Designing a minibinder against Listeria FliJ

The target is the flagellar protein FliJ from Listeria: MDAFDQLTQNIRHQENRASECQVEIRNLRMKLEQLYMAQDKQRQTQDKFLEFQYRRKRQYQNMYDITGQMRFARSQATRVLDILHSNQALRTEHLLEDALQKIRLEIEKTEQEIVRNQALIGDCDQLINQLYQQRTQVLTK

The starting minibinder is: MSDEEKKKREQKMEAFLLFFEIFELEEKIQAKLDRYLDNEDDPGASLDKLEEYIELSEELEEKVDKLIEIVEEIL

Here is the predicted structure of the unmutated complex.
Amino acid sequence: MDAFDQLTQNIRHQENRASECQVEIRNLRMKLEQLYMAQDKQRQTQDKFLEFQYRRKRQYQNMYDITGQMRFARSQATRVLDILHSNQALRTEHLLEDALQKIRLEIEKTEQEIVRNQALIGDCDQLINQLYQQRTQVLTK
Amino acid sequence: MSDEEKKKREQKMEAFLLFFEIFELEEKIQAKLDRYLDNEDDPGASLDKLEEYIELSEELEEKVDKLIEIVEEIL
């Protein structure tokens, strides 16, 4: 294989690498959009859970305060208030925050992969220009 | 039985029935939270269980508010 054909083959190799990186960037951007949607849904659900936990605590405290002579109502209010302050409630809050953090980490990873692929395309483009110049020099000699 | 005595009897019965409904909803809510905690290895599937929790909590909030109104009127 002569020098011209070898340089042409190397140019095509770099063009294919850049094209593969472009396809990967498109896929990563689609994934990133899905991750932002998942992050928003996770935040909304977490906020709603915390809001209802707060509202329930207030409701049952109010019921406890007004039912001084109604033992059954007061007993039920106390039971629910104990549940709302339990390890179950605390564990749920931690799992929701852990899920949100996992989504944030995957977003960061996906963003870094986009940047890496963009840099690879830049490197491919520079090498392609150098290879074209070298190939032209082969023709003039 | 006077109209006033009949009204109070009906309000006490309504409060009693609401306590049973509230108790049943609290048990359902606890079951949904327990199932969410049991599936901690798959958090994506778990959001649907918390949406069920939220729906039940909206229903519960309405019933507890109604109970509080009845109790305040009896007192």

All structures and binding changes described here are computational predictions, not laboratory observations.

Is the effect of Leu37Phe/Asp48Gln on the binder's affinity enhancing, neutral or detrimental?

Result: Detrimental, in the prediction. Binder Leu37, on the first helix, nestles among target Gln88, Arg91, Thr92 and Leu95, while binder Asp48 has no stable partner. The candidate cannot be placed reliably on FliJ, perhaps because phenylalanine crowds that site, though neither substitution is tested alone. The starting design remains the reference, the best so far and the base for each new candidate.

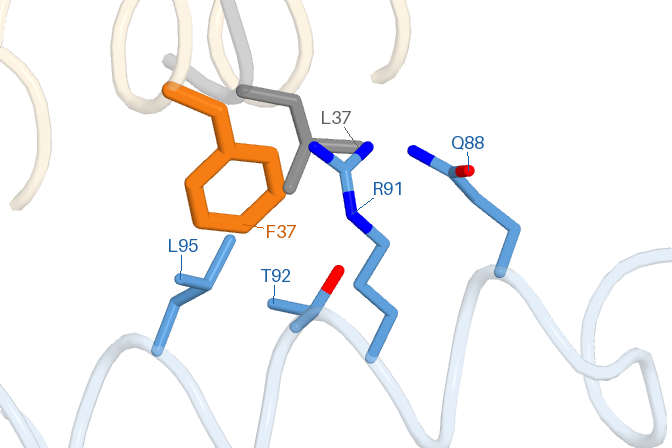
Leu37Phe beside target Gln88, Arg91, Thr92 and Leu95, with the old side chain gray, the new one orange and target residues blue. Dashes in these pictures mark polar contacts in a single prediction; a bond that most other predictions lack is treated as absent in the text.

How does Leu47Val/Asp65Asn alter the way the binder recognises the target?

Result: Predicted recognition worsens. On the binder's second helix, Leu47 rests against target Lys41 and Thr45, and Asp65 hydrogen-bonds to target Gln59. Valine shortens one side chain and asparagine removes the other's charge. With no dependable model of the complex, either could be responsible.

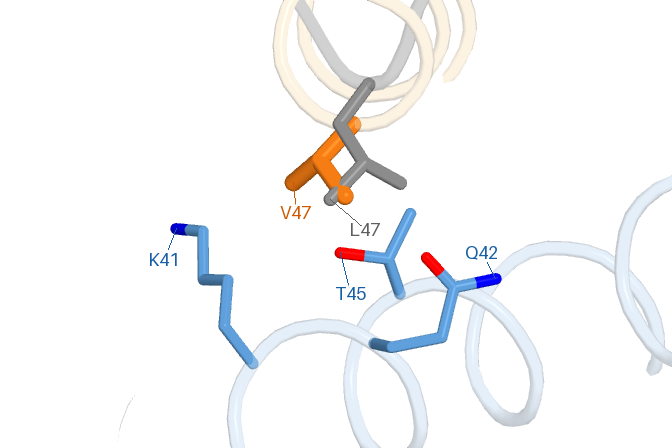
Leu47Val with target Lys41, Gln42 and Thr45.

Does the Phe23Ala/Glu26Lys candidate hold on to the target more tightly?

Result: Seemingly not; its modelled grip loosens greatly. Binder Phe23 lies against target Arg79, while binder Glu26 forms a salt bridge with target Arg56, hydrogen-bonds to Tyr60 and touches Val80. No clear binding arrangement emerges, plausibly because alanine removes packing surface and lysine puts a positive charge beside an arginine.

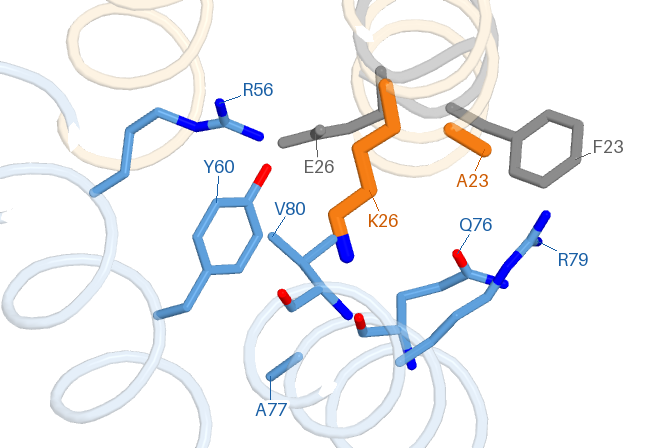
Phe23Ala/Glu26Lys laid onto the reference pose, near target Arg56, Tyr60, Arg79 and Val80.

Could Phe19Leu/Leu50Arg/Ile54Pro/Leu75Val weaken the interaction?

Result: Yes, it is expected to weaken it sharply. Binder Phe19 meets target Phe72 and Ala73, Leu50 meets target Thr45 and Leu96, and Ile54 meets target Lys48 and Phe52. Binder Leu75 only grazes target Ile66. The new contacts are uncertain, but proline tends to break helices, and arginine brings charge into a largely nonpolar patch.

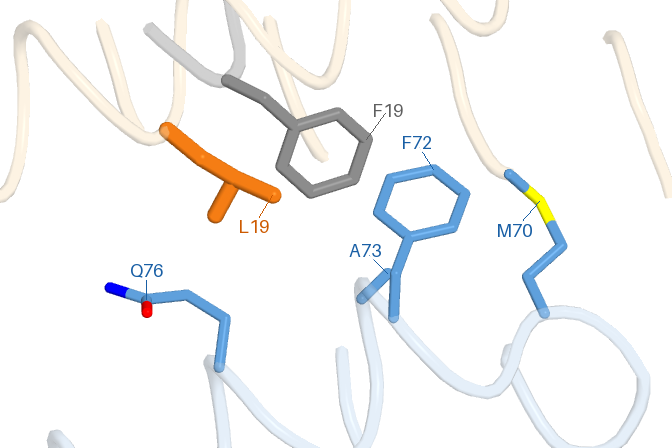
Phe19Leu with target Met70, Phe72, Ala73 and Gln76.

If you tried Phe23Trp/Glu26Asp/Ile29Leu/Leu50Val, what would you anticipate for binding?

Result: A predicted decline. The candidate has no trustworthy placement, so explanations are tentative. Aspartate keeps binder position 26 negative but may fall short of target Arg56 and Tyr60, as valine at 50 may of target Leu96. The larger ring at 23 could also matter, as could replacing binder Ile29, which brushes target Arg56.

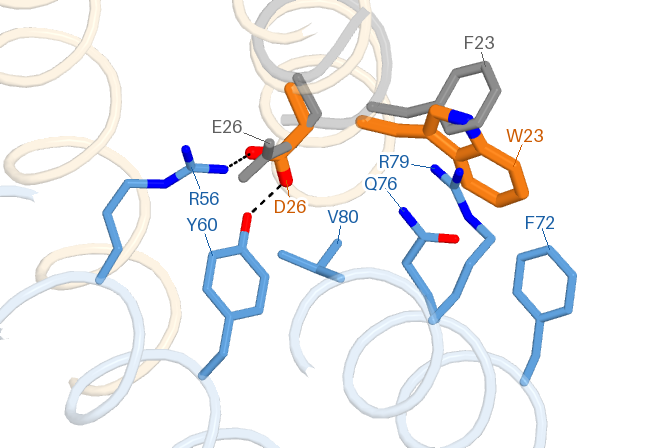
Phe23Trp/Glu26Asp with target Arg56, Tyr60, Arg79 and Val80.

Would you class Leu47Phe as enhancing, neutral or detrimental for affinity?

Result: Detrimental, as computed. This lone substitution leaves the binder without a well-defined position on FliJ. A rigid aromatic ring probably fits against target Lys41 and Thr45 less comfortably than leucine does.

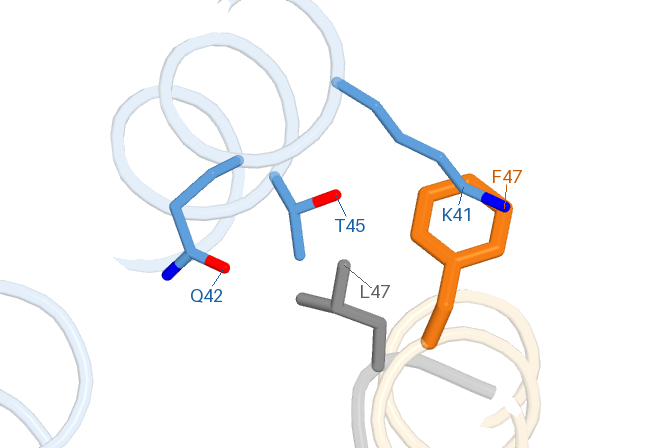
Leu47Phe laid onto the reference pose, beside target Lys41, Gln42 and Thr45.

What does Phe19His/Leu50Ile/Asp65Ile/Ile68Asn do to recognition of the target?

Result: Predicted binding is about as good as before. The binder sits differently, however. Its residue 19 leaves target Phe72 and Ala73 for Lys41 and Gln42, with a hydrogen bond to Thr45. Binder Ile50 now meets target Arg79, and binder residues 65 and 68 trade target Gln59, Met63 and Ile66 for Leu95. This says little about the original sites, and the reference stays.

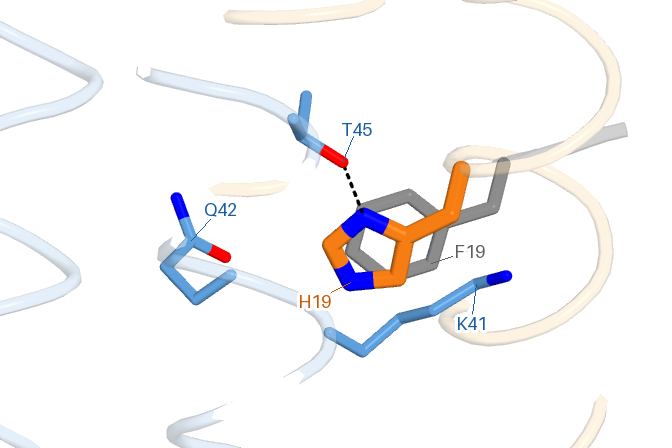
Phe19His with the old binder laid onto the new pose, near target Lys41, Gln42 and Thr45.

Does Tyr53Glu/Glu72Arg give the binder a tighter hold?

Result: Seemingly yes, according to the prediction. Binder Tyr53 hydrogen-bonds to target Gln53 and Arg56; glutamate instead forms a salt bridge with Arg56 and still touches target Phe49. Binder Leu50 and Ile54 also gain contact with Phe49, and binder Glu51 hydrogen-bonds to target Thr45. Binder Arg72 only skims target Ile66, so the new charge pair is the likelier cause, though it is not isolated. This candidate becomes the reference.

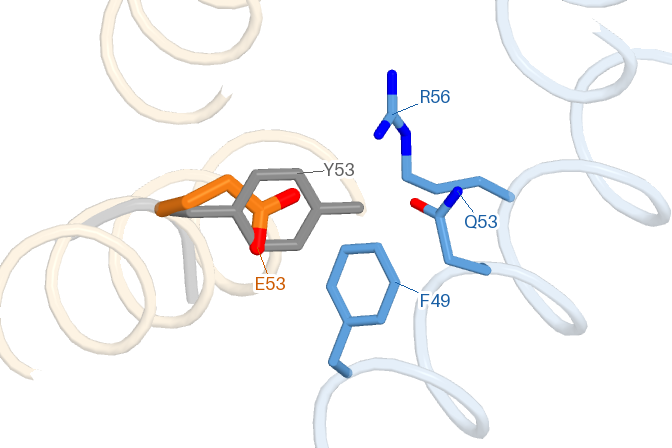
Tyr53Glu with target Phe49, Gln53 and Arg56.

Might Glu26Met/Glu27Tyr/Glu40Asp/Glu61Leu weaken the interaction?

Result: Yes, the predicted loss is large. These binder glutamates pair with target Arg56, Arg79, Arg91 and Arg55, respectively. Only position 40 keeps its charge, on a shorter side chain, and no convincing complex forms. Losing so much negative charge opposite an arginine-rich surface is a reasonable explanation.

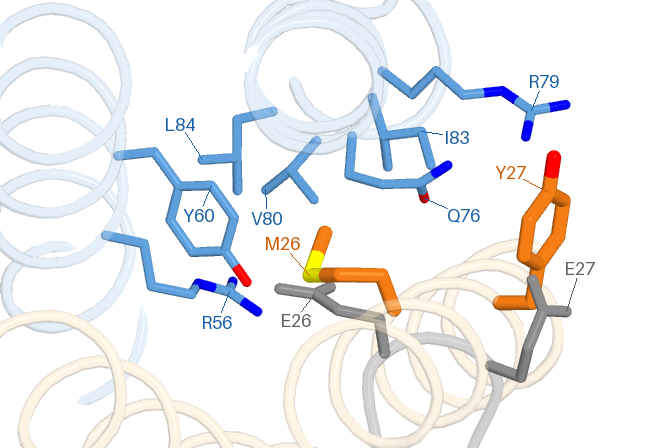
Glu26Met/Glu27Tyr with target Arg56, Tyr60, Arg79, Val80 and Ile83.

What would you expect for binding from Arg9Ala?

Result: Essentially no predicted change. Neither side chain at binder position 9 makes lasting contact with FliJ. Binder Phe19 loses a contact with target Gln76 at no evident cost, and the reference stands.

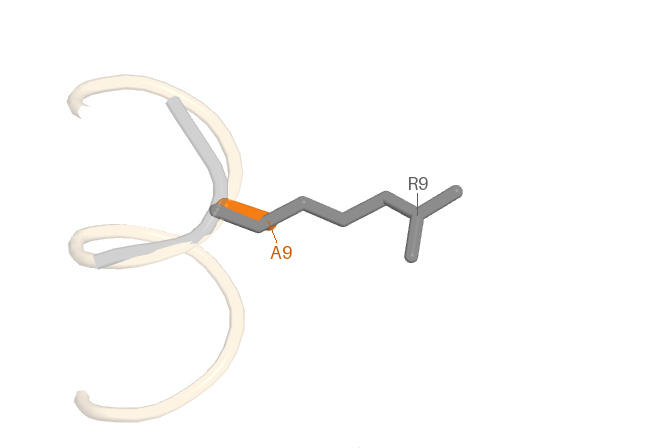
Arg9Ala, with no target residue close enough to draw.

Is Phe16Met/Glu27Ala enhancing, neutral or detrimental for affinity?

Result: Roughly neutral, as modelled. Binder position 16 has no steady partner before or after, while alanine at 27 gives up the salt bridge to target Arg79. That bridge appears dispensable, a reminder that charge pairs vary in value. The substitutions are not kept.

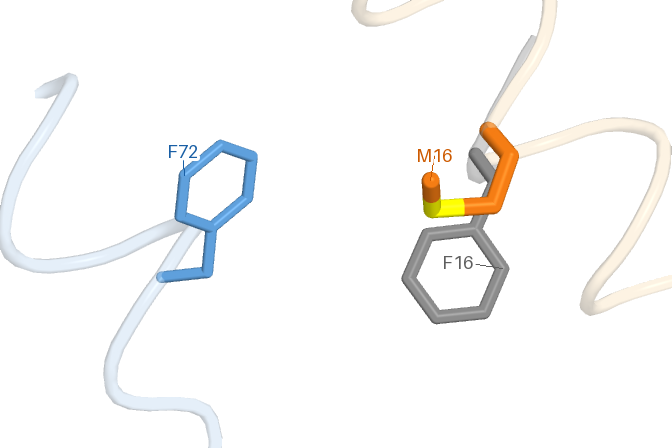
Phe16Met with target Phe72.

How does Leu47Trp change recognition of the target?

Result: Predicted recognition becomes much worse. Binder Leu47 fits against target Lys41, Gln42 and Thr45, whereas the tryptophan candidate cannot be positioned with confidence. Together with the phenylalanine result, this suggests little room for aromatic bulk here.

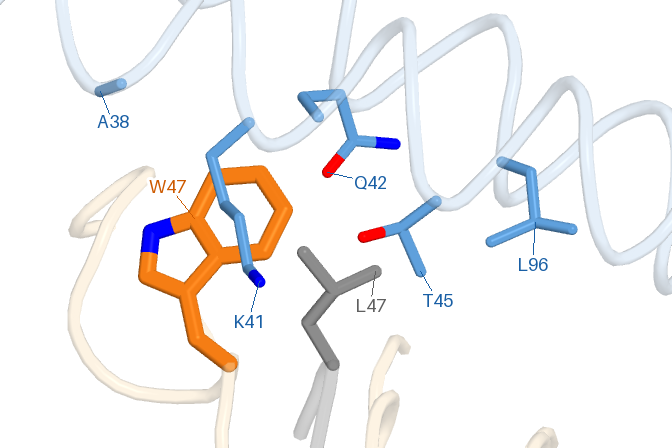
Leu47Trp with target Ala38, Lys41, Gln42, Thr45 and Leu96.

Does the Phe16Glu/Asp65Ser candidate grip FliJ more tightly?

Result: Seemingly not; its computed grip loosens. Binder Ser65 preserves the hydrogen bond to target Gln59, and position 16 still lacks a regular partner. Binder Leu33 loses touch with target Gln88, but the contacts do not clearly explain the decline.

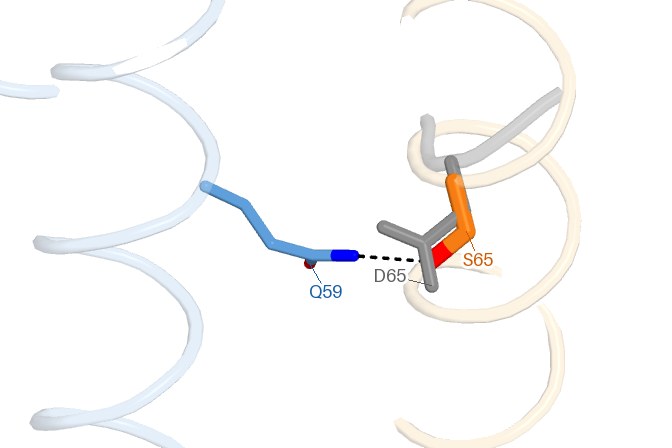
Asp65Ser with target Gln59.

Could Leu67Phe weaken the interaction with the target?

Result: Unlikely; it is predicted to strengthen it. Binder Leu67 reaches only target Met63, while phenylalanine also reaches Met70 and Ala73, probably filling this nonpolar patch more fully. Elsewhere, binder Glu26 gains packing with target Tyr60 as binder Val64 loses it, Gln30 hydrogen-bonds to target Gln88, and Ile68 meets target Asn62. Phe67 joins the reference.

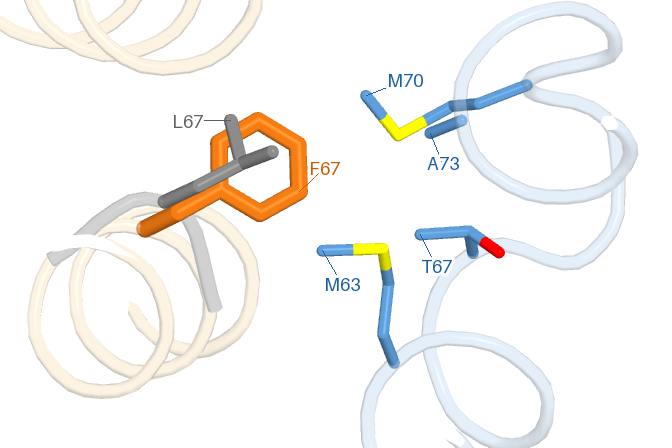
Leu67Phe with target Met63, Thr67, Met70 and Ala73.

If you introduced Asp65Ile, what binding outcome would you anticipate?

Result: Essentially no change in the prediction. Isoleucine leans on target Gln59 in place of the hydrogen bond, and binder Glu61 loses its contacts with that residue. The polar link from position 65 seems optional, and the reference keeps its aspartate.

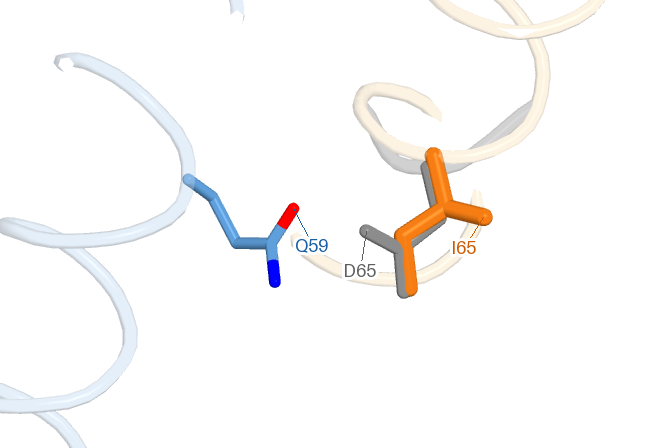
Asp65Ile with target Gln59.

How would you classify Leu37Asn/Glu40Gln/Leu50Ile/Ile68Asn: enhancing, neutral or detrimental?

Result: Enhancing, for predicted affinity. Where binder Leu37 offers only packing, Asn37 hydrogen-bonds to target Thr92 and the backbone of Gln88, and through its own backbone to target Arg91. Binder Asn68 bonds to the backbone of target Gln59 while staying against Met63 and Ile66. In exchange, binder Gln40 loses the salt bridge to target Arg91, Ile50 loses target Leu96, and binder Gln30 and Glu51 lose their hydrogen bonds to FliJ. The asparagines' bonds may outweigh these losses, but no substitution can be credited alone. All four enter the reference.

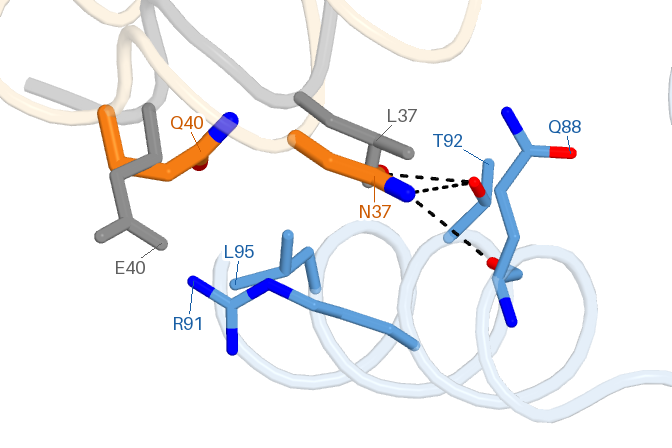
Leu37Asn/Glu40Gln with target Gln88, Arg91, Thr92 and Leu95.

The best design overall carries Leu37Asn/Glu40Gln/Leu50Ile/Tyr53Glu/Leu67Phe/Ile68Asn/Glu72Arg. It has a confidently modelled interface and is predicted to bind far better than the start.

Its sequence is: MSDEEKKKREQKMEAFLLFFEIFELEEKIQAKLDRYNDNQDDPGASLDKIEEEIELSEELEEKVDKFNEIVREIL

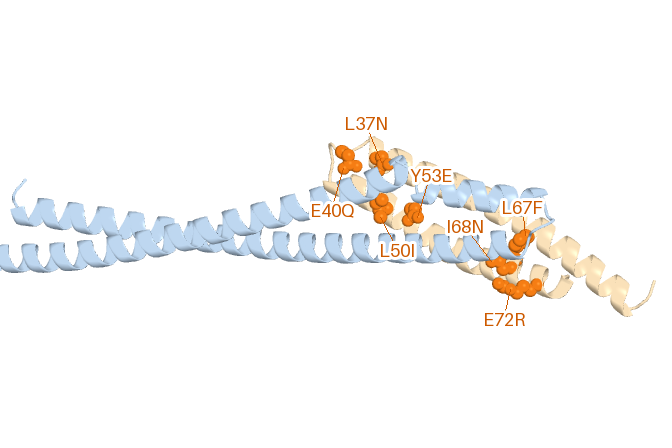
The final complex, with FliJ pale blue, the binder pale orange and side chains that differ from the start as orange spheres.

Against FliJ, the predictions favor glutamates at binder positions 26 and 53, both paired with target Arg56, amid nonpolar packing. Binder Leu33, Ile50 and Ile54 gather around target Phe49, Phe19 covers target Phe72 and Ala73, and Leu47 sits against target Thr45. Phenylalanine at 67, facing target Met63 and Ala73, is the one gain traced to a single substitution. Hydrogen-bonding asparagines at 37 and 68 are favored, at least alongside binder Gln40 and Ile50.

Binder positions 9 and 27 accept alanine, and 65 accepts isoleucine, with little predicted effect. The predictions argue against aromatic rings at 47 and, less directly because the changes come in groups, against shortening Glu26 or removing its negative charge, stripping several interface glutamates at once, or putting proline in the second helix.